Client: The target is the R3H domain-containing protein of Gongylonema pulchrum: MHKNAKDRHMLLQLEEHMIKLVKDPERNSQKFPAMSSYNRMLVHRVAAFFGLDHNVDQNGTAVVVNKTSHTRLFWTCL

The starting minibinder is: DFLSFLMSNLGSSPSAEEKFRENAKEGRRHLERVYGPERAERILEKMREAAKEMSPDEVVVMFLLMYLRLERIEKARQ

Predicted structure:
């Protein structure tokens, strides 16, 4: 119940940020705030779905995603 | 619930085709409830074609994001 609500919120936020990044021709990367290893796993999985590269920062707590030649907007094209 | 099932599928080793098959049964029922059978079938066919180029985790994320979109639509109708 509460865990599903947190995951639901996180996934919706991640999708919104990824879509905004992909649609913005002036930006090529997005750094996400420091977060738990579980939430970083969610960032990695969602980034992969959008065809974005994903790396952690020097401290291993924040994920940075970057556009690639494979970056795509799957749902907006359906 | 289906969200919990999808979250538990992240990180598993089965193929993308197997992941699609596992998630498509409940996904179809959900799409049909929101869009009707004809549109649901068209959406699933596009998802099936896309899944051929996805990793297993990418397929699970595809269904996660679809689920969240459909859930929001259904709540707005109540």
């Amino acid at each position: 119940m509460h865990k599903n609500a947190k995951d639901r919120h996180m996934l919706l936020q991640l999708e919104e940020h990824m879509i905004k990044l992909v649609k913005d021709p002036e930006r090529n990367s997005q750094k996400f705030p420091a977060m738990s290893s579980y939430n970083r796993m969610l960032v990695h999985r969602v980034a992969a779905f959008f065809g974005l590269d994903h790396n952690v920062d020097q401290n291993g707590t924040a994920v940075v995603v970057n556009k690639t030649s494979h970056t795509r907007l799957f749902w907006t094209c359906l | 619930d289906f969200l919990s099932f999808l979250m538990s599928n992240l990180g598993s080793s089965p193929s993308a085709e197997e992941k699609f098959r596992e998630n498509a049964k409940e996904g179809r029922r959900h799409l049909e409830r929101v869009y009707g059978p004809e549109r649901a079938e068209r959406i699933l066919e596009k998802m099936r074609e896309a899944a051929k180029e996805m990793s297993p985790d990418e397929v699970v994320v595809m269904f996660l994001l679809m689920y969240l979109r459909l859930e929001r639509i259904e709540k707005a109708r109540q």

Consultant: The structures and outcomes here are all model predictions, untested by experiment.

Client: If we introduce M62F, L65K and E71H, should we expect improvement?

Consultant: No, expect a large decline, with no reliable pose. In the starting binder, Met62 and Leu65 lie against the target's Phe49 and Trp75, and Glu71 forms a salt bridge with its Arg8. Putting charged lysine beside those rings may be costly, but any of the mutations could contribute.

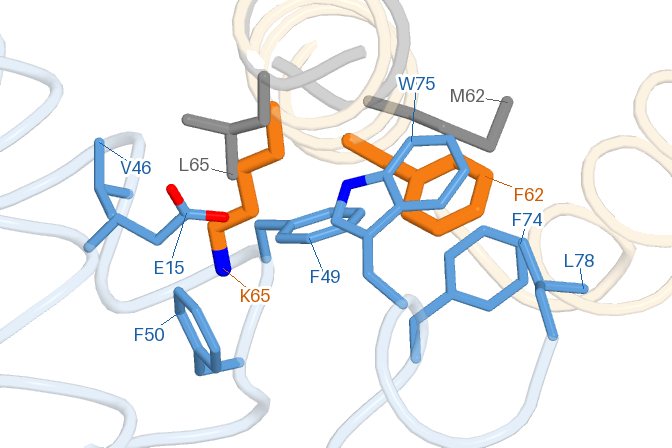
L65K and M62F overlaid on the earlier pose near target Phe49 and Trp75, with old side chains gray, new ones orange and target residues blue. Dashes in these pictures mark polar contacts in a single prediction; the description keeps to bonds found in a majority of the models.

Client: Should L3E, M62V and L65H be considered a gain-of-binding combination?

Consultant: No, predicted binding falls sharply, and the placement is uncertain. The binder's Leu3 rests against target Asn4 and Arg8. Both leucines become polar and Met62 is shortened, which probably sacrifices nonpolar packing.

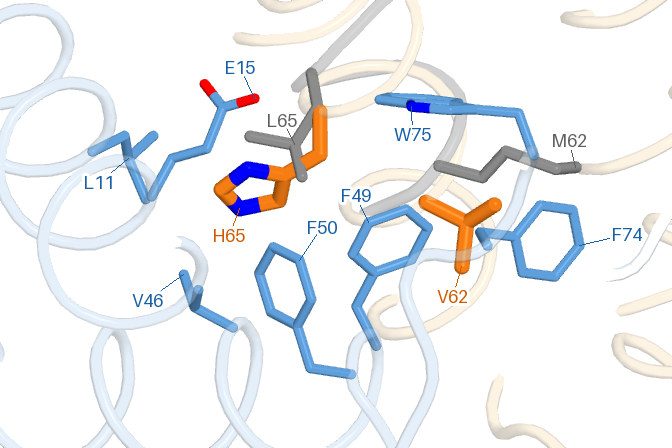
L65H and M62V near target Phe49, Phe74 and Trp75.

Client: Does the L10Y, E58Y, L65R variant bind more tightly than the best design so far?

Consultant: No, far less tightly in the model, which cannot place it confidently. The binder's Leu10 ordinarily touches target Met41 and Arg45, and Glu58 touches target Ala48. Arginine at 65 could reach for the target's Glu15, but probably suits the neighboring rings poorly.

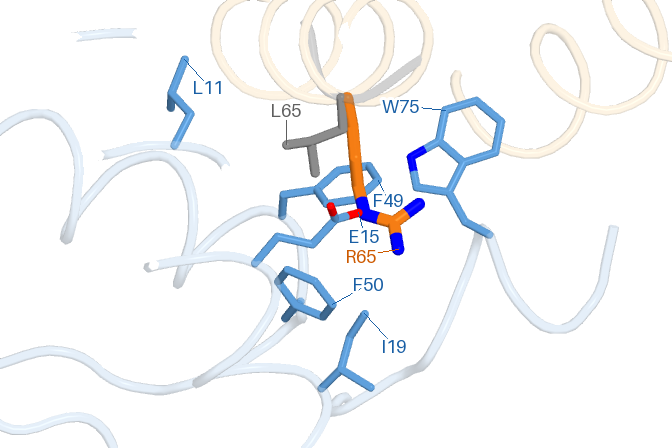
L65R overlaid on the earlier pose near target Glu15, Phe49 and Trp75.

Client: Should G11A and R69Y go into affinity maturation?

Consultant: No, they are predicted to undermine binding. The binder's Arg69 pairs with target Glu15 and lies against Trp75. Tyrosine instead packs against target Leu78 and hydrogen-bonds to its backbone, while the binder's Arg72 takes over Glu15. That trade may be unfavorable, though Ala11 also loses glycine's faint contact with target Arg45.

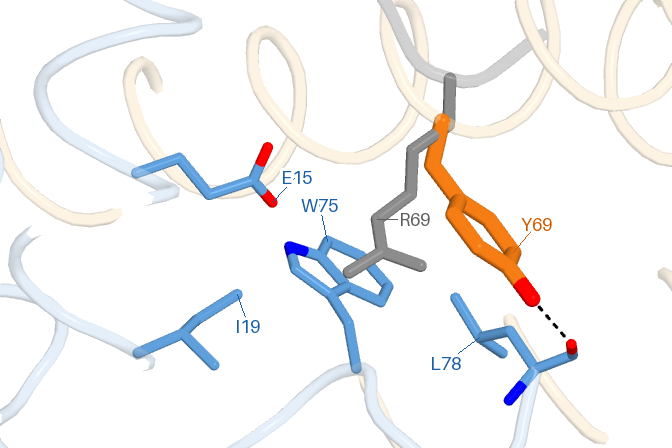
R69Y near target Glu15, Trp75 and Leu78.

Client: Should we expect improvement from A50R, M62Y and L65V?

Consultant: No, expect a steep decline and no dependable pose. The binder's Ala50 and Met62 both meet target Phe74, where larger residues may crowd. Valine at 65 stays nonpolar but may be too short to replace leucine.

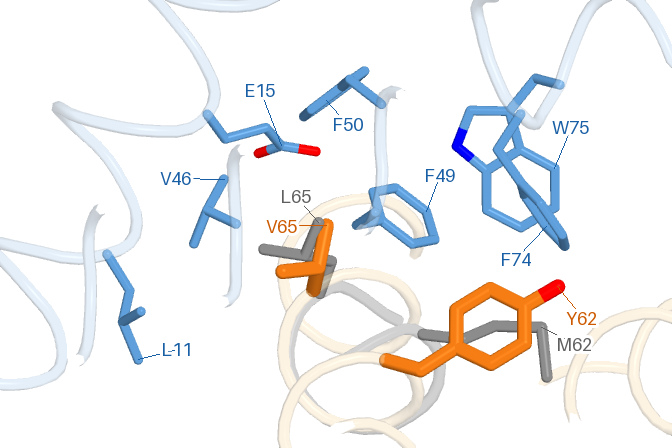
L65V and M62Y near target Phe49, Phe74 and Trp75.

Client: Are L3M, M54F and M66V a gain-of-binding set?

Consultant: Yes, they are predicted to gain binding, making this the best design so far. Met3 adds target Asp7 to leucine's contacts. Phe54 keeps target Phe49 and reaches the target's Arg72, which also pairs with binder Glu58. Val66 adds target Phe74, although binder Met47 and Met62 lose Trp75. Wider coverage may explain the shared gain.

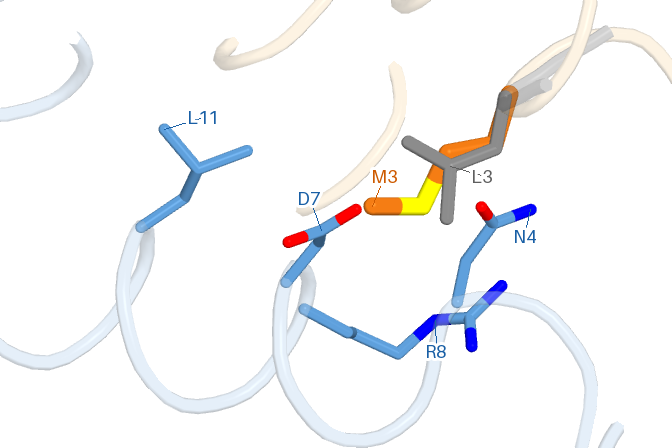
L3M near target Asn4, Asp7 and Arg8.

Client: Does adding D1A, A50V and V61Q give tighter binding?

Consultant: No, predicted binding is much weaker, without a trustworthy pose. The binder's Asp1 only grazes the target, but Val61 nestles against target Arg45, Val46 and Phe49. Glutamine's polar amide probably suits that spot poorly, and valine at 50 may crowd target Phe74.

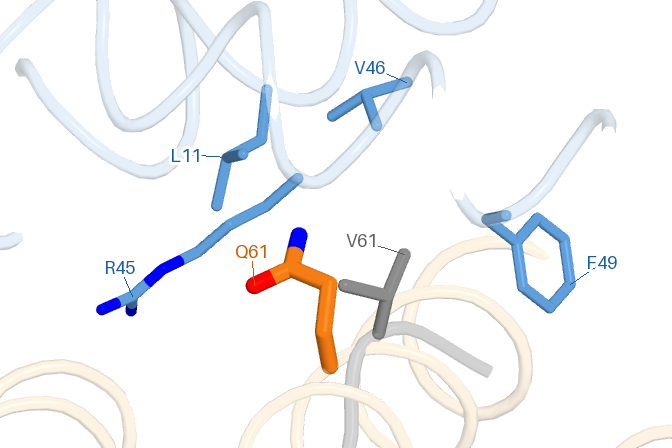
V61Q near target Arg45, Val46 and Phe49.

Client: Do A50I, V61Y and R69F belong in affinity maturation?

Consultant: No, they seem to undermine modelled binding severely, leaving the pose unresolved. Tyrosine may be too large for Val61's niche. Ala50 against target Phe74 and Arg69 against target Trp75 also change, so the cause is uncertain.

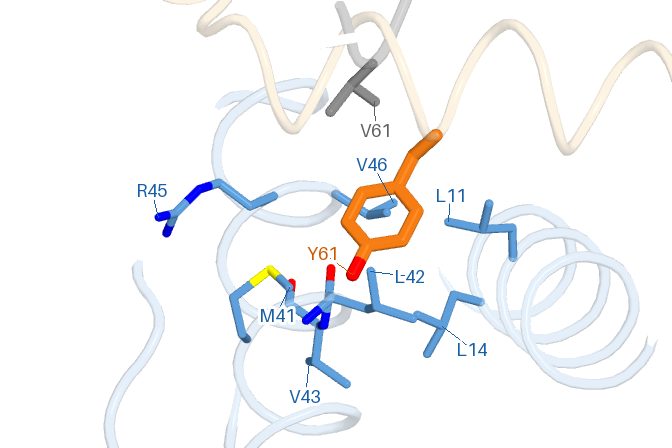
V61Y overlaid on the earlier pose near target Leu42, Arg45 and Val46.

Client: If we introduce M3F and V66M, should the binder improve?

Consultant: Yes, improvement is expected, and this becomes the best design so far. Phe3 keeps target Asn4, Asp7 and Arg8 and extends to Leu11, a natural partner for its ring. Restored Met66 gives up target Phe74, while binder Met47 and Met62 regain Trp75. Either mutation could offset Glu58's lost salt bridge.

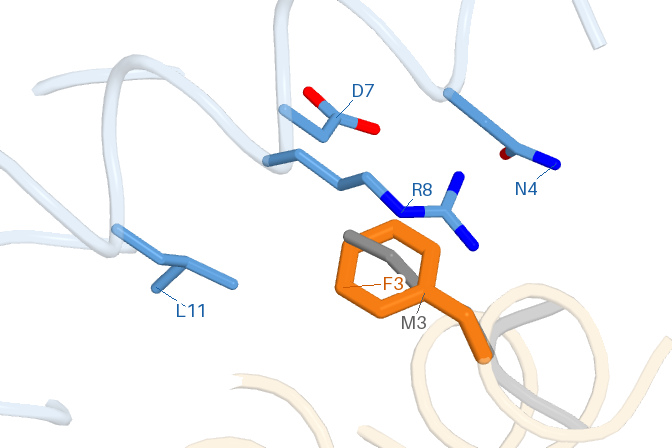
M3F near target Asn4, Asp7, Arg8 and Leu11.

Client: Would D57L with L65I count as a gain of binding?

Consultant: No, the predicted loss is large. Leu57 still touches target Arg45 but cannot form aspartate's salt bridge. Ile65 keeps target Phe49 and trades Glu15 for Trp75. The missing charge pair or isoleucine's different branching could be responsible.

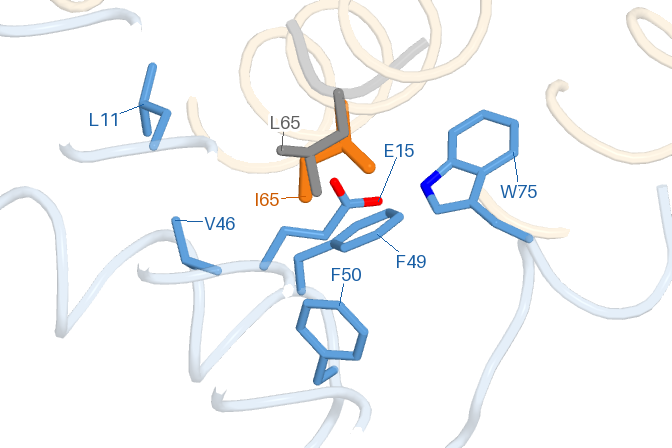
L65I near target Glu15, Phe49 and Trp75.

Client: Does the S4D, E49R, Y67L variant bind more tightly?

Consultant: Yes, more tightly by prediction, so it is now the best design so far. Asp4 keeps serine's hydrogen bond to target Asn4, while binder Arg49 and Leu67 make no lasting target contact. Elsewhere, binder Ile43 gains target Trp75, and Lys46 and Phe54 gain Phe74 as Met47 loses it. The mutated residues' own contacts don't explain the improvement.

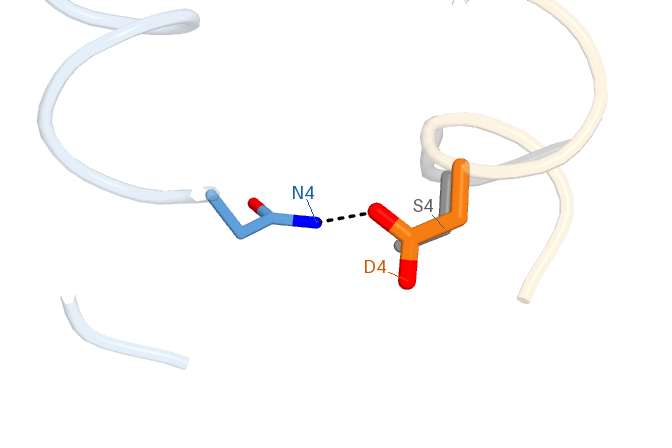
S4D beside target Asn4.

Client: Should F3Y, G11P and E71M go into affinity maturation?

Consultant: No, they are predicted to weaken binding greatly. Tyr3 hydrogen-bonds to the backbone of target Arg8 but loses Asp7 and Leu11. Met71 forfeits the salt bridge to that same arginine, and Pro11, like glycine, only brushes target Arg45. The losses around Arg8 are plausible causes.

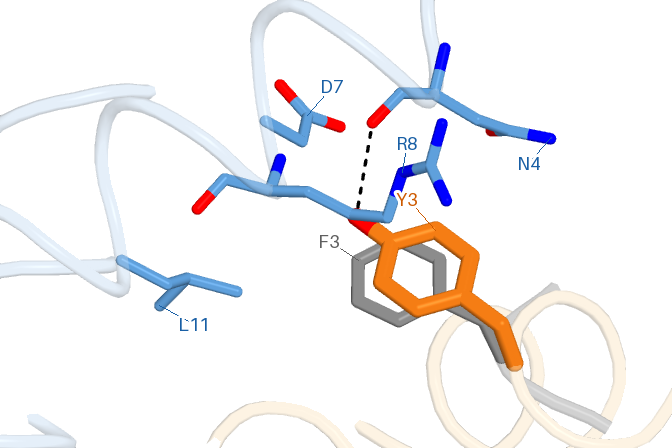
F3Y near target Asp7, Arg8 and Leu11.

Client: Can we expect improvement from D4K, E58D and V61E?

Consultant: No, expect a major decline, with no credible pose. Glu61 would put a charge against target Val46 and Phe49. Shortening Glu58 may break its renewed salt bridge with target Arg72, and Lys4 reverses the charge beside target Asn4.

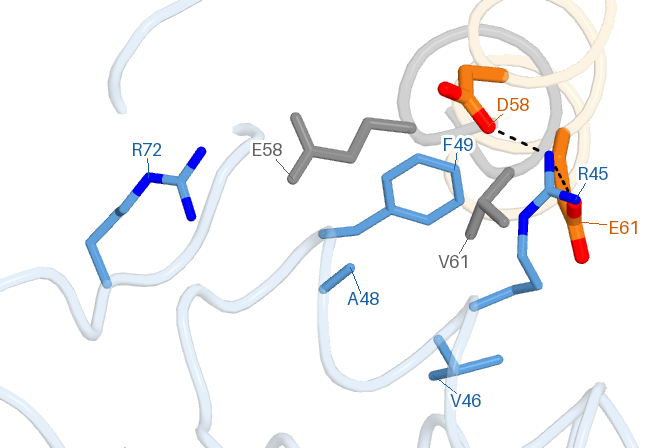
V61E and E58D near target Val46, Phe49 and Arg72.

Client: Is D57E with L65N a gain-of-binding variant?

Consultant: No, it loses heavily in predicted binding. Glu57 preserves the salt bridge with target Arg45, whereas Asn65 loses the target's Phe49 and Phe50, touching only Glu15. That points to position 65, though this round doesn't isolate it.

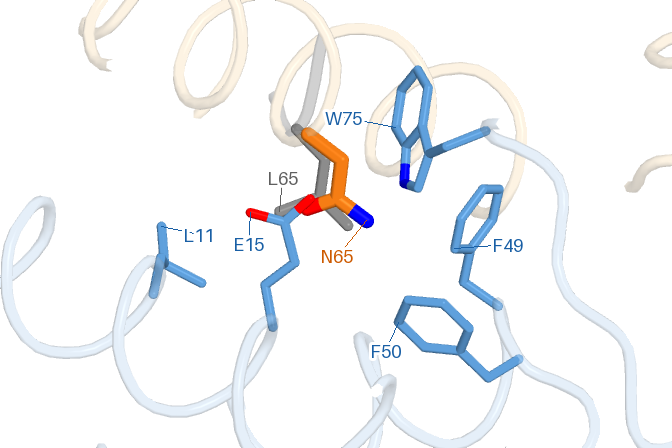
L65N near target Glu15, Phe49 and Phe50.

Client: Do L10F and Y35W tighten binding?

Consultant: No, binding is predicted to loosen. Phe10 touches target Arg45 just as leucine does, while Trp35 loses tyrosine's contact with target Leu78. Binder Ile43 and Met47 also come off target Trp75, suggesting that the bulkier ring disturbs packing along this loop.

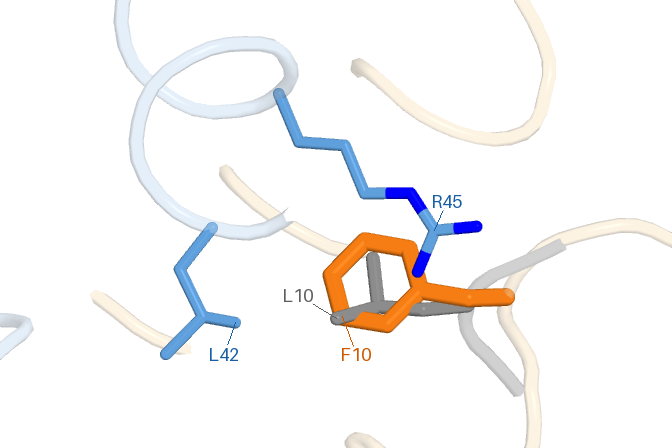
L10F near target Leu42 and Arg45.

Client: Are F3N, D4Q and R72L worth taking into affinity maturation?

Consultant: No, they seem to damage computed binding badly. Asn3 and Gln4 lose steady contact with the target's first helix. The binder's Arg72 lies against target Leu12 and pairs with Glu15, but leucine only skims Leu12. The pose shifts, plausibly because these anchors go together.

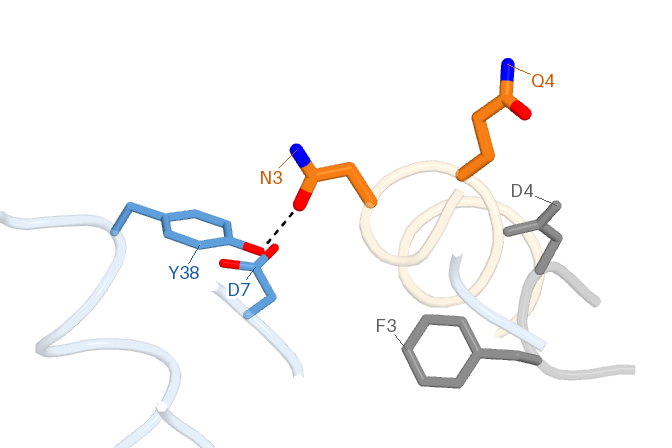
F3N and D4Q near target Asp7 and Tyr38, with the old binder overlaid on the new pose.

Client: If we introduce F3L, D4S and F54M, should we expect improvement?

Consultant: No, expect a decline. Ser4 still hydrogen-bonds to target Asn4, but Leu3 retains only target Arg8, and Met54 holds target Phe49 while losing Arg72 and Phe74. The broader reach of the phenylalanines probably matters.

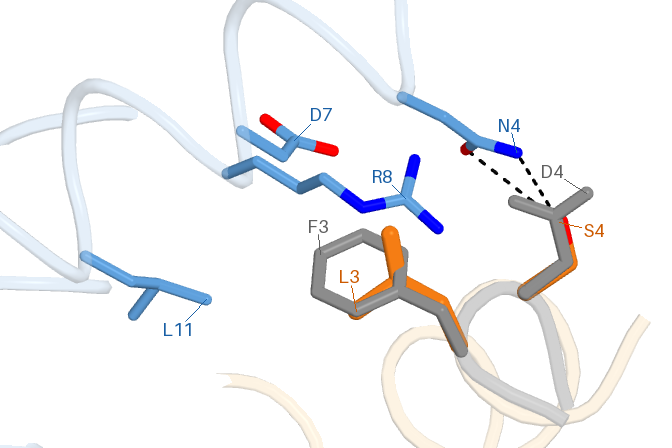
F3L and D4S near target Asn4, Arg8 and Leu11.

Client: Which design comes out best overall?

Consultant: The one from round eleven, carrying L3F, S4D, E49R, M54F and Y67L. It is predicted to bind far better than the start, with a confidently modelled interface: DFFDFLMSNLGSSPSAEEKFRENAKEGRRHLERVYGPERAERILEKMRRAAKEFSPDEVVVMFLLMLLRLERIEKARQ

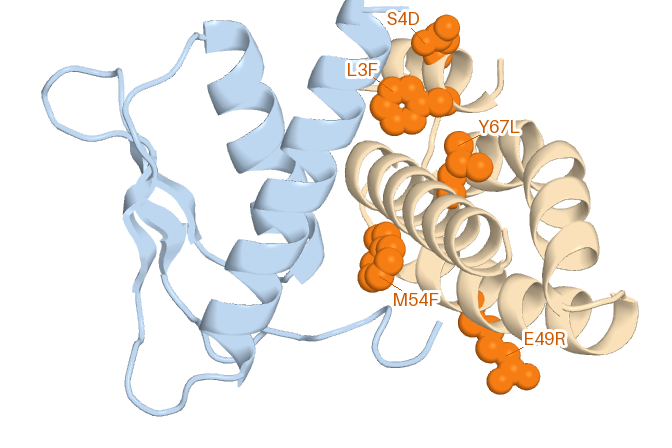
The final complex, with the target pale blue, the binder pale orange and side chains that differ from the start as orange spheres.

Client: What does this target want from a binder?

Consultant: The predictions favor a nonpolar core on the binder's fourth helix: compact Val61 against target Val46 and Phe49, Leu65 against Phe49 and Phe50, and flexible Met62 and Met66 against Trp75. They favor phenylalanine at binder position 3, reaching target Leu11, and at 54, beside target Phe49 and Phe74, where small Ala50 also sits.

Around that core they favor complementary charges: binder Asp57, Glu58 and Glu71 facing target Arg45, Arg72 and Arg8, respectively, and binder Arg69 and Arg72 facing target Glu15.

They argue against polar or bulky residues at 61, removing those charge pairs, and replacing Leu65, even with isoleucine. Because every round combines mutations, these preferences for single positions remain inferences.